Mutating a minibinder against glutamyl-tRNA amidotransferase

The binder covers a mostly helical surface of its target, a glutamyl-tRNA amidotransferase from the Parcubacteria group (the sequence may be one domain of it). Two alanines and a tyrosine form a small hydrophobic patch there, bordered by lysines, glutamates and arginines. All structures and binding effects described here are computed, and nothing has been measured.

Target sequence: MLKEKIQADLKNSMKQKEELTLSVLRMLSAAIVNKEKEKRFKSGQSQDIALTDEEIIEVIATEIKKRKEAALAYEQGDRKELSEKEKKEAEILQQYLPEQLSEAEVKKLVKTAIEKVGAKTQKDMGKVMQELMPKVKGKADGSLVSKLVKDLLSQEL

Starting minibinder, 81 residues: GRSLKELANEILDIAVEAYRESDDGEVDQEELLERLEEKGISIEQVLEVLKKFRGHPFYRFLKRFLPFEAEEIEKELEEEQ

The binder meets this surface with helix 1, the loop that follows it, and helix 4. Each candidate is made from the incumbent, the best design so far, and is compared with it. Mutations are always in the binder, and target residues are labelled as such.

1. Problem: What does D23W/R64H, in the loop and helix 4, do to the starting design? Solution: Predicted binding is weaker, and the start remains the incumbent. D23 hydrogen-bonds to target N34, whereas W23 only rests against it. R64 forms a salt bridge with target E69, but the shorter, mostly neutral histidine finds no steady partner. Either lost polar contact could account for the decline.

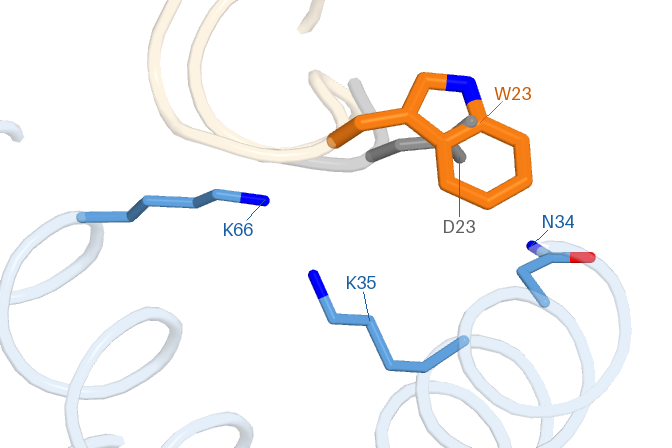
D23W is shown with target N34, K35 and K66, with the old side chain in gray, the new one in orange and target residues in blue. In every panel, a dashed line is a polar contact in that particular model; some don't hold up in repeat predictions, and the text doesn't count them.

2. Problem: How does Y19K/S22W, in helix 1 and the loop, compare? Solution: Predicted binding is much weaker, so the pair is dropped. In the incumbent, Y19 lies against target K66 and hydrogen-bonds to target E69, while S22 makes a backbone hydrogen bond with target K66. The candidate cannot be placed reliably, so its contacts are unknown. Lysine beside lysine may repel, and tryptophan may crowd the loop.

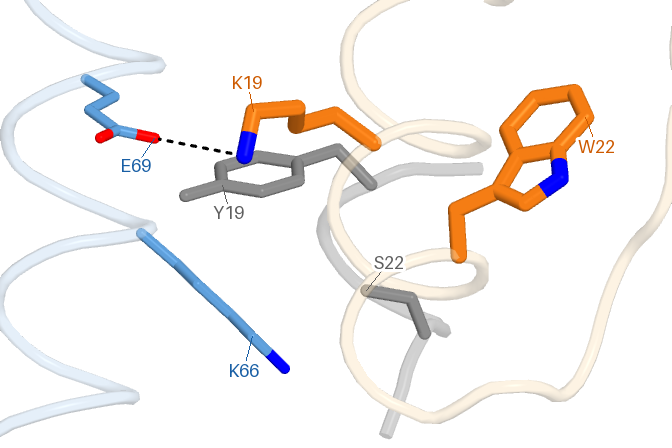
Y19K and S22W appear with target K66 and E69.

3. Problem: N9Q/V16W alters two positions in helix 1. What follows? Solution: The candidate is set aside with far weaker predicted binding. N9 touches target R79, and V16 fits against target A70 and Y74. No trustworthy bound arrangement emerges after the mutations. Tryptophan is plausibly too large for the space that valine fills, although a contribution from glutamine cannot be excluded.

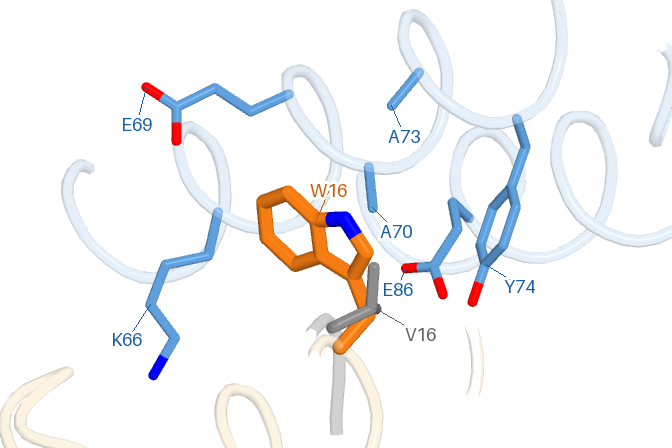
V16W is drawn among target residues including A70, A73 and Y74.

4. Problem: What is the effect of D13M/S22E, in helix 1 and the loop? Solution: Predicted binding weakens sharply, and the incumbent stays. Methionine cannot reproduce the salt bridge from D13 to target R79, and glutamate might disturb the loop where S22 makes its backbone hydrogen bond with target K66. Both ideas are inferences, because the candidate's position on the target is uncertain.

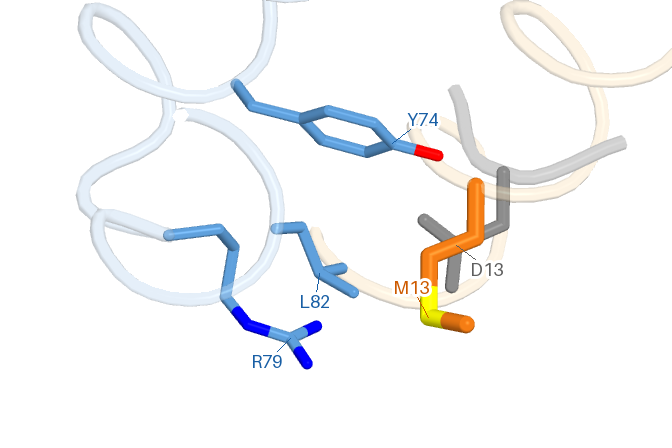
D13M is shown with target Y74, R79 and L82.

5. Problem: How does the single loop mutation D23Y fare? Solution: Predicted binding is stronger, and this candidate becomes the incumbent. Aspartate offers a hydrogen bond to target N34. Tyrosine instead lies against target N34, K35 and E38 and hydrogen-bonds to the latter two. Its broad ring and polar tip appear to suit this polar surface, and removing a negative charge near target E38 may also help. The gain comes despite binder H56 losing touch with target Q76.

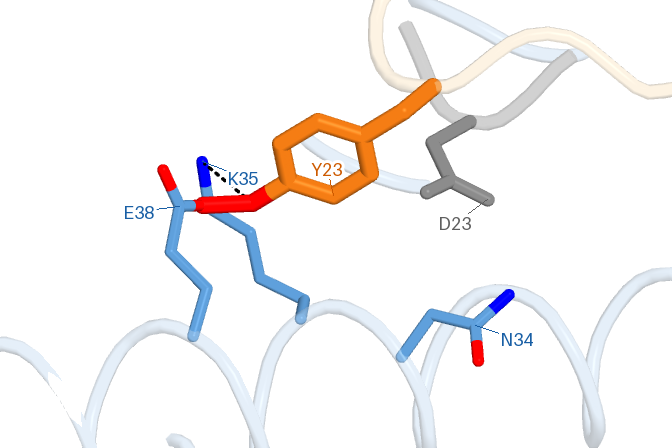
D23Y appears with target N34, K35 and E38.

6. Problem: With Y23 in place, what does Y19Q in helix 1 do? Solution: It makes predicted binding much weaker and is discarded. Glutamine keeps the contact with target K66 and the hydrogen bond to target E69, but loses tyrosine's packing against that glutamate. Elsewhere, R20 stops packing against target E86, and D24 loses both its salt bridge to target K35 and its closeness to target E38. The ring probably helps seat this whole stretch of the binder.

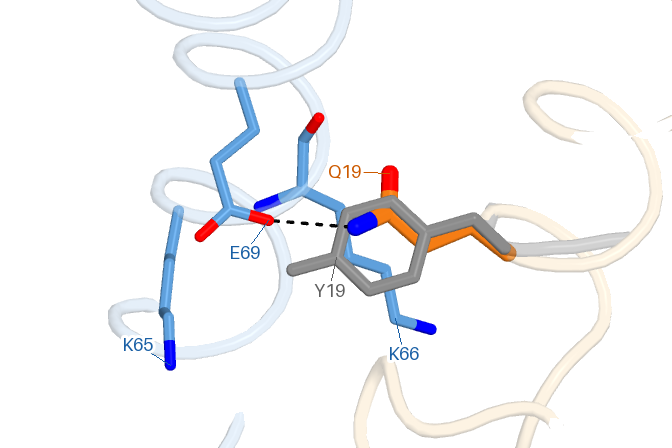
Y19Q is drawn with target K65, K66 and E69.

7. Problem: N9D/Q45E adds acidic side chains to helices 1 and 3. What is the result? Solution: Predicted binding is about the same, so the incumbent holds. N9 already touches and hydrogen-bonds to target R79, and D9 keeps the packing while forming a salt bridge. Position 45 has no steady target contact in either form. Exchanging one polar interaction for another may gain little, or the two mutations may offset each other.

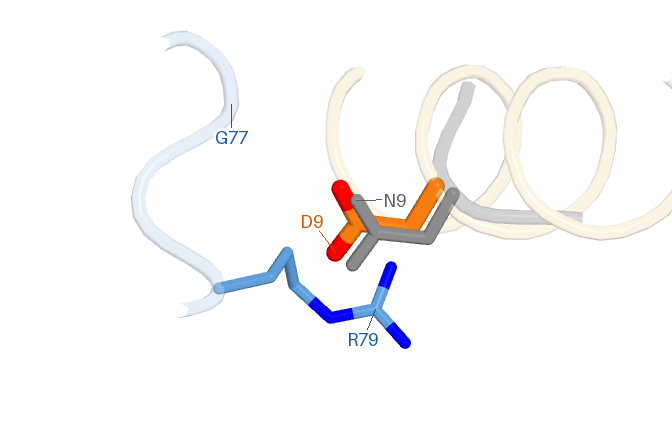
N9D is shown with target G77 and R79.

8. Problem: What happens with R64K in helix 4? Solution: Predicted binding is essentially unchanged, and R64 is retained. Lysine makes the same salt bridge to target E69, and binder F61 gains a contact with that glutamate. A long, positively charged side chain seems sufficient here, whichever of the two supplies it.

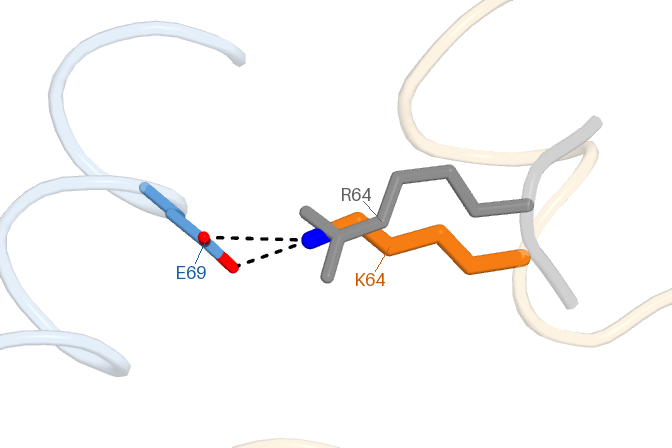
R64K appears with target E69.

9. Problem: How does D24E/F61L, in the loop and helix 4, compare? Solution: This candidate has weaker predicted binding and is not kept. Like D24, E24 pairs with target K35 while sitting near the like charge of target E38. F61 rests on target A73, but leucine only grazes target A73 and E69. Binder F58 also shifts from target Q76 and G77 to target A73. Altered packing along helix 4 is the likelier cause, though the mutations are not tested separately.

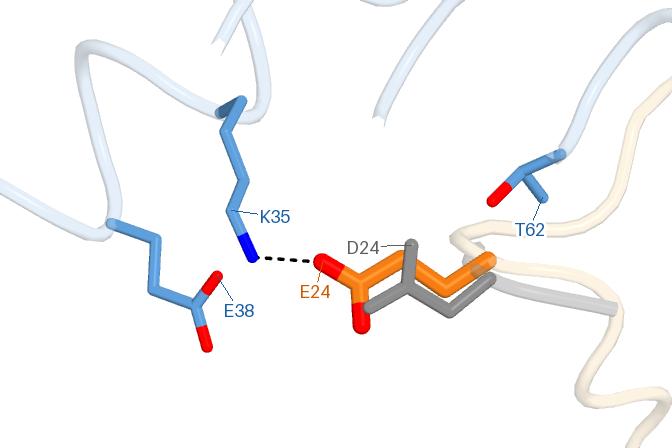
D24E is drawn with target K35, E38 and T62.

10. Problem: What comes of N9D/I73A, in helices 1 and 5? Solution: Predicted binding strengthens, and both mutations join the incumbent. D9 again replaces a hydrogen bond to target R79 with a salt bridge, and binder K5 gains a hydrogen bond to the backbone of target G77. Binder position 73 has no steady target contact before or after. Since N9D/Q45E makes little difference, the salt bridge alone cannot take the credit, and I73A may act indirectly.

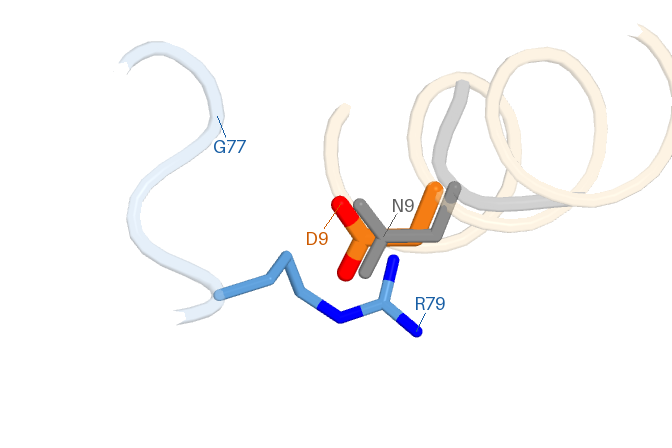
N9D appears with target G77 and R79.

11. Problem: D9E lengthens the helix 1 acid by one carbon. What is the effect? Solution: Binding is predicted to be weaker, so D9 stays. Glutamate still touches target R79 but forms no salt bridge, and the hydrogen bond from K5 to target G77 disappears. With charge unchanged, the likely explanation is reach: the shorter side chain places its carboxylate better.

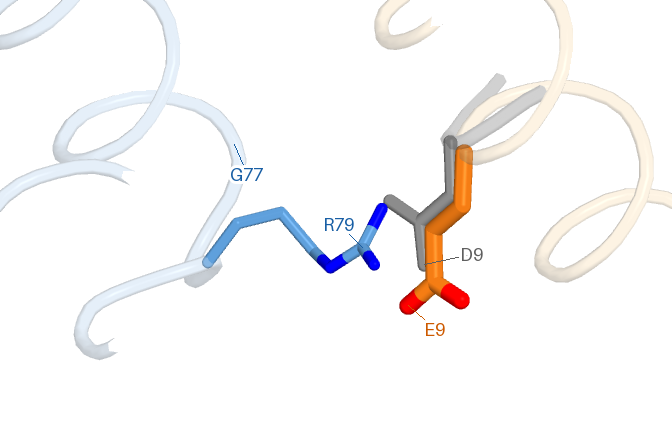
D9E is shown with target G77 and R79.

12. Problem: How does G25N/F61W, in the loop and helix 4, fare? Solution: Predicted binding is far weaker, and neither mutation is kept. N25 presses against target K66, which glycine only brushes. W61 contacts target A73 as phenylalanine does, while F58 loses target G77. These modest changes do not explain so large a decline. The loop may need glycine's flexibility, or the larger ring may fit poorly.

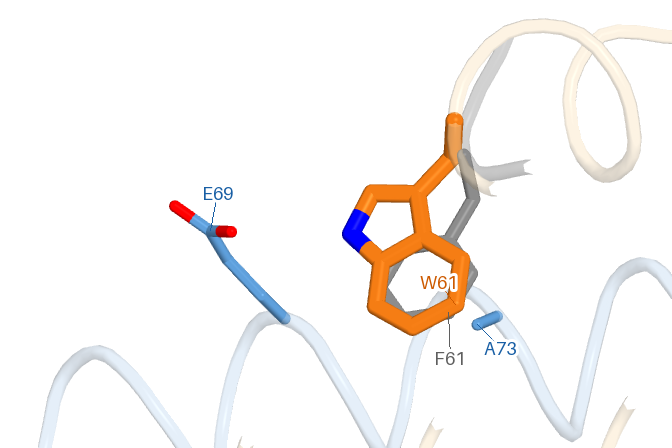
F61W is drawn with target E69 and A73.

13. Problem: What does D13S/S22L, in helix 1 and the loop, do? Solution: Much weaker predicted binding leaves the incumbent in place. The candidate has no dependable placement from which to read contacts. Serine lacks the charge that pairs D13 with target R79, and leucine may upset the backbone hydrogen bond between position 22 and target K66. As in candidate 4, both positions change together, so their roles cannot be separated.

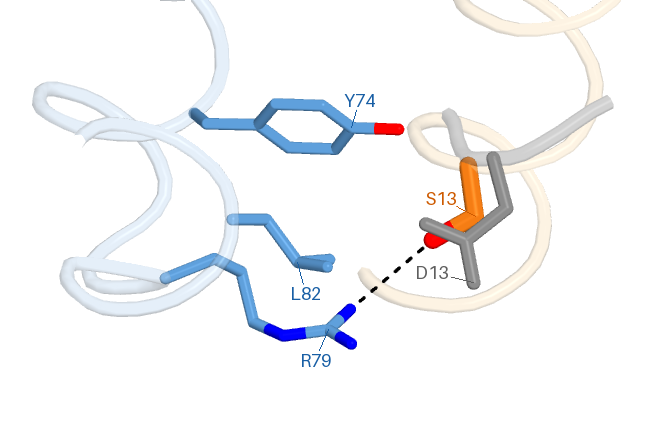
D13S appears with target Y74, R79 and L82.

14. Problem: What is the outcome of L36M/P57G, in helices 2 and 4? Solution: The pair gives stronger predicted binding and is carried forward. Neither leucine nor methionine at position 36 steadily contacts the target. P57 leans on target Q76, which glycine scarcely reaches. The contacts do not explain the gain, though glycine might let helix 4 settle differently, or methionine might adjust the binder's own packing.

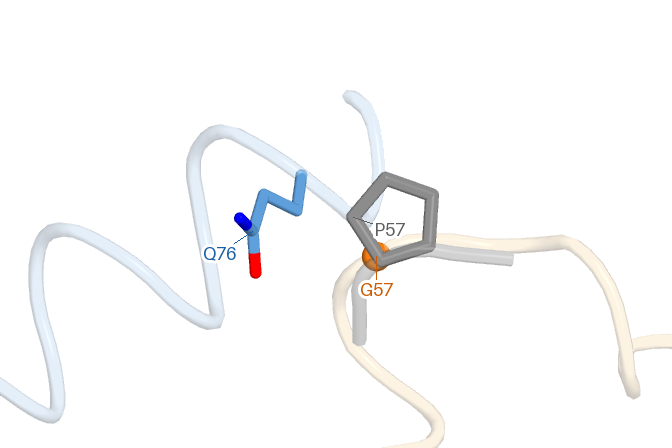
P57G is shown with target Q76.

15. Problem: Y23N/G57P changes the loop and returns proline to helix 4. How does it compare? Solution: Predicted binding weakens, so Y23 and G57 remain. In this incumbent, Y23 lies against target N34 and E38 and hydrogen-bonds to the latter, whereas the smaller asparagine only skims target K35 and E38. Proline regains its contact with target Q76. Losing the ring is a plausible cause, but restoring proline may also contribute.

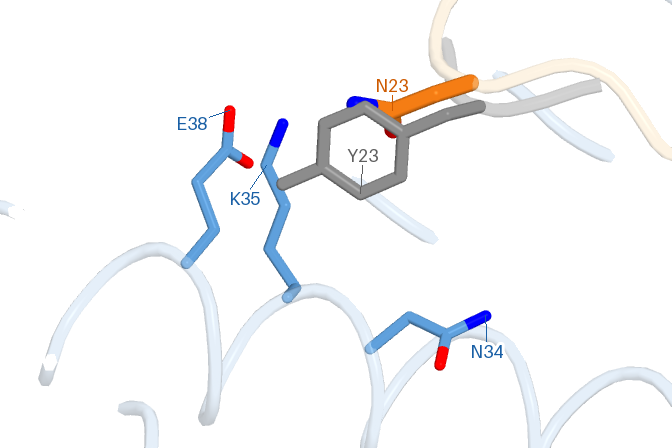
Y23N is drawn with target N34, K35 and E38.

16. Problem: What follows from Y23I/Y59F, in the loop and helix 4? Solution: The prediction is weaker binding, and the candidate is dropped. Isoleucine still touches target N34 but loses both the packing and the hydrogen bond with target E38. Position 59 has no steady target contact with either ring. This suggests that position 23 benefits from tyrosine's reach and hydroxyl, although Y59F could have an indirect effect.

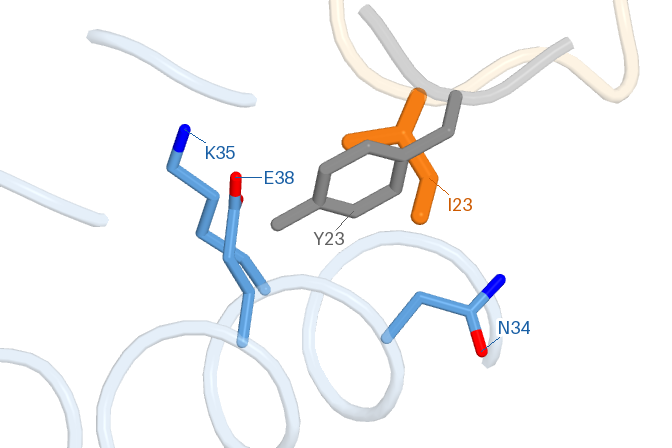
Y23I appears with target N34, K35 and E38.

17. Problem: How does I14T in helix 1 fare? Solution: Predicted binding stays about level, and I14 is retained. Although its neighbor D13 engages the target, neither isoleucine nor threonine makes a steady contact, which probably explains why a smaller, more polar side chain is tolerated.

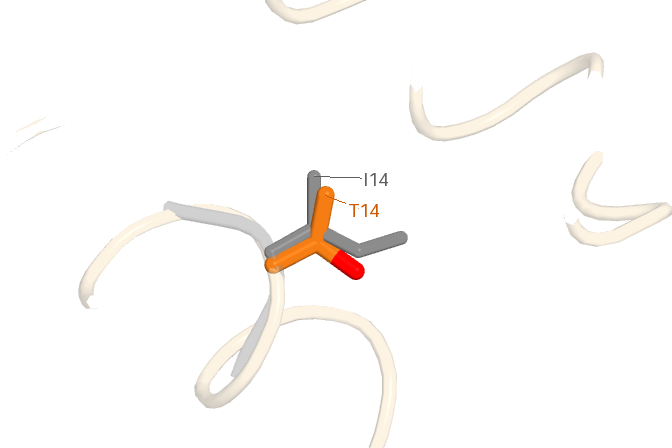
I14T is shown with no target residue close enough to be drawn.

The best design overall is candidate 14, which carries N9D/D23Y/L36M/P57G/I73A relative to the start. Its predicted binding is much stronger than the starting design's, and its interface is modelled with confidence.

Final sequence: GRSLKELADEILDIAVEAYRESYDGEVDQEELLERMEEKGISIEQVLEVLKKFRGHGFYRFLKRFLPFEAEEAEKELEEEQ

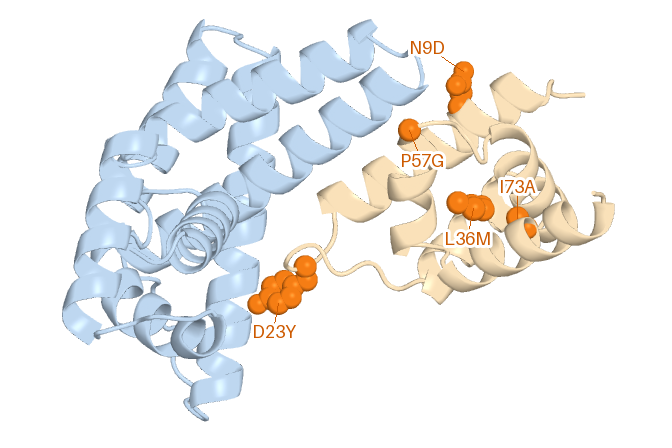
The whole final complex is shown with the target in pale blue, the binder in pale orange and side chains that differ from the start as orange spheres.

The predictions favor a binder that covers the target's hydrophobic patch and matches the charges around it. L12, V16 and F61 together cover target A70, A73 and Y74, while F58 lies against target Q76 and G77. Aspartates at positions 9 and 13 pair with target R79, and K5 reaches the backbone of target G77. R20 pairs with target E86 and E89, D24 with target K35, and either arginine or lysine at position 64 with target E69.

Single mutations give the clearest support to tyrosine at positions 19 and 23, where it combines packing with a hydrogen bond to a target glutamate. They also argue against glutamine at 19 and glutamate at 9. With less certainty, because the evidence comes from paired mutations, the predictions favor keeping A73, M36 and G57 in the binder and leaving D13, S22 and G25 alone. On the same terms, they favor avoiding tryptophan at 16, leucine or tryptophan at 61, and loss of the positive charge at 64.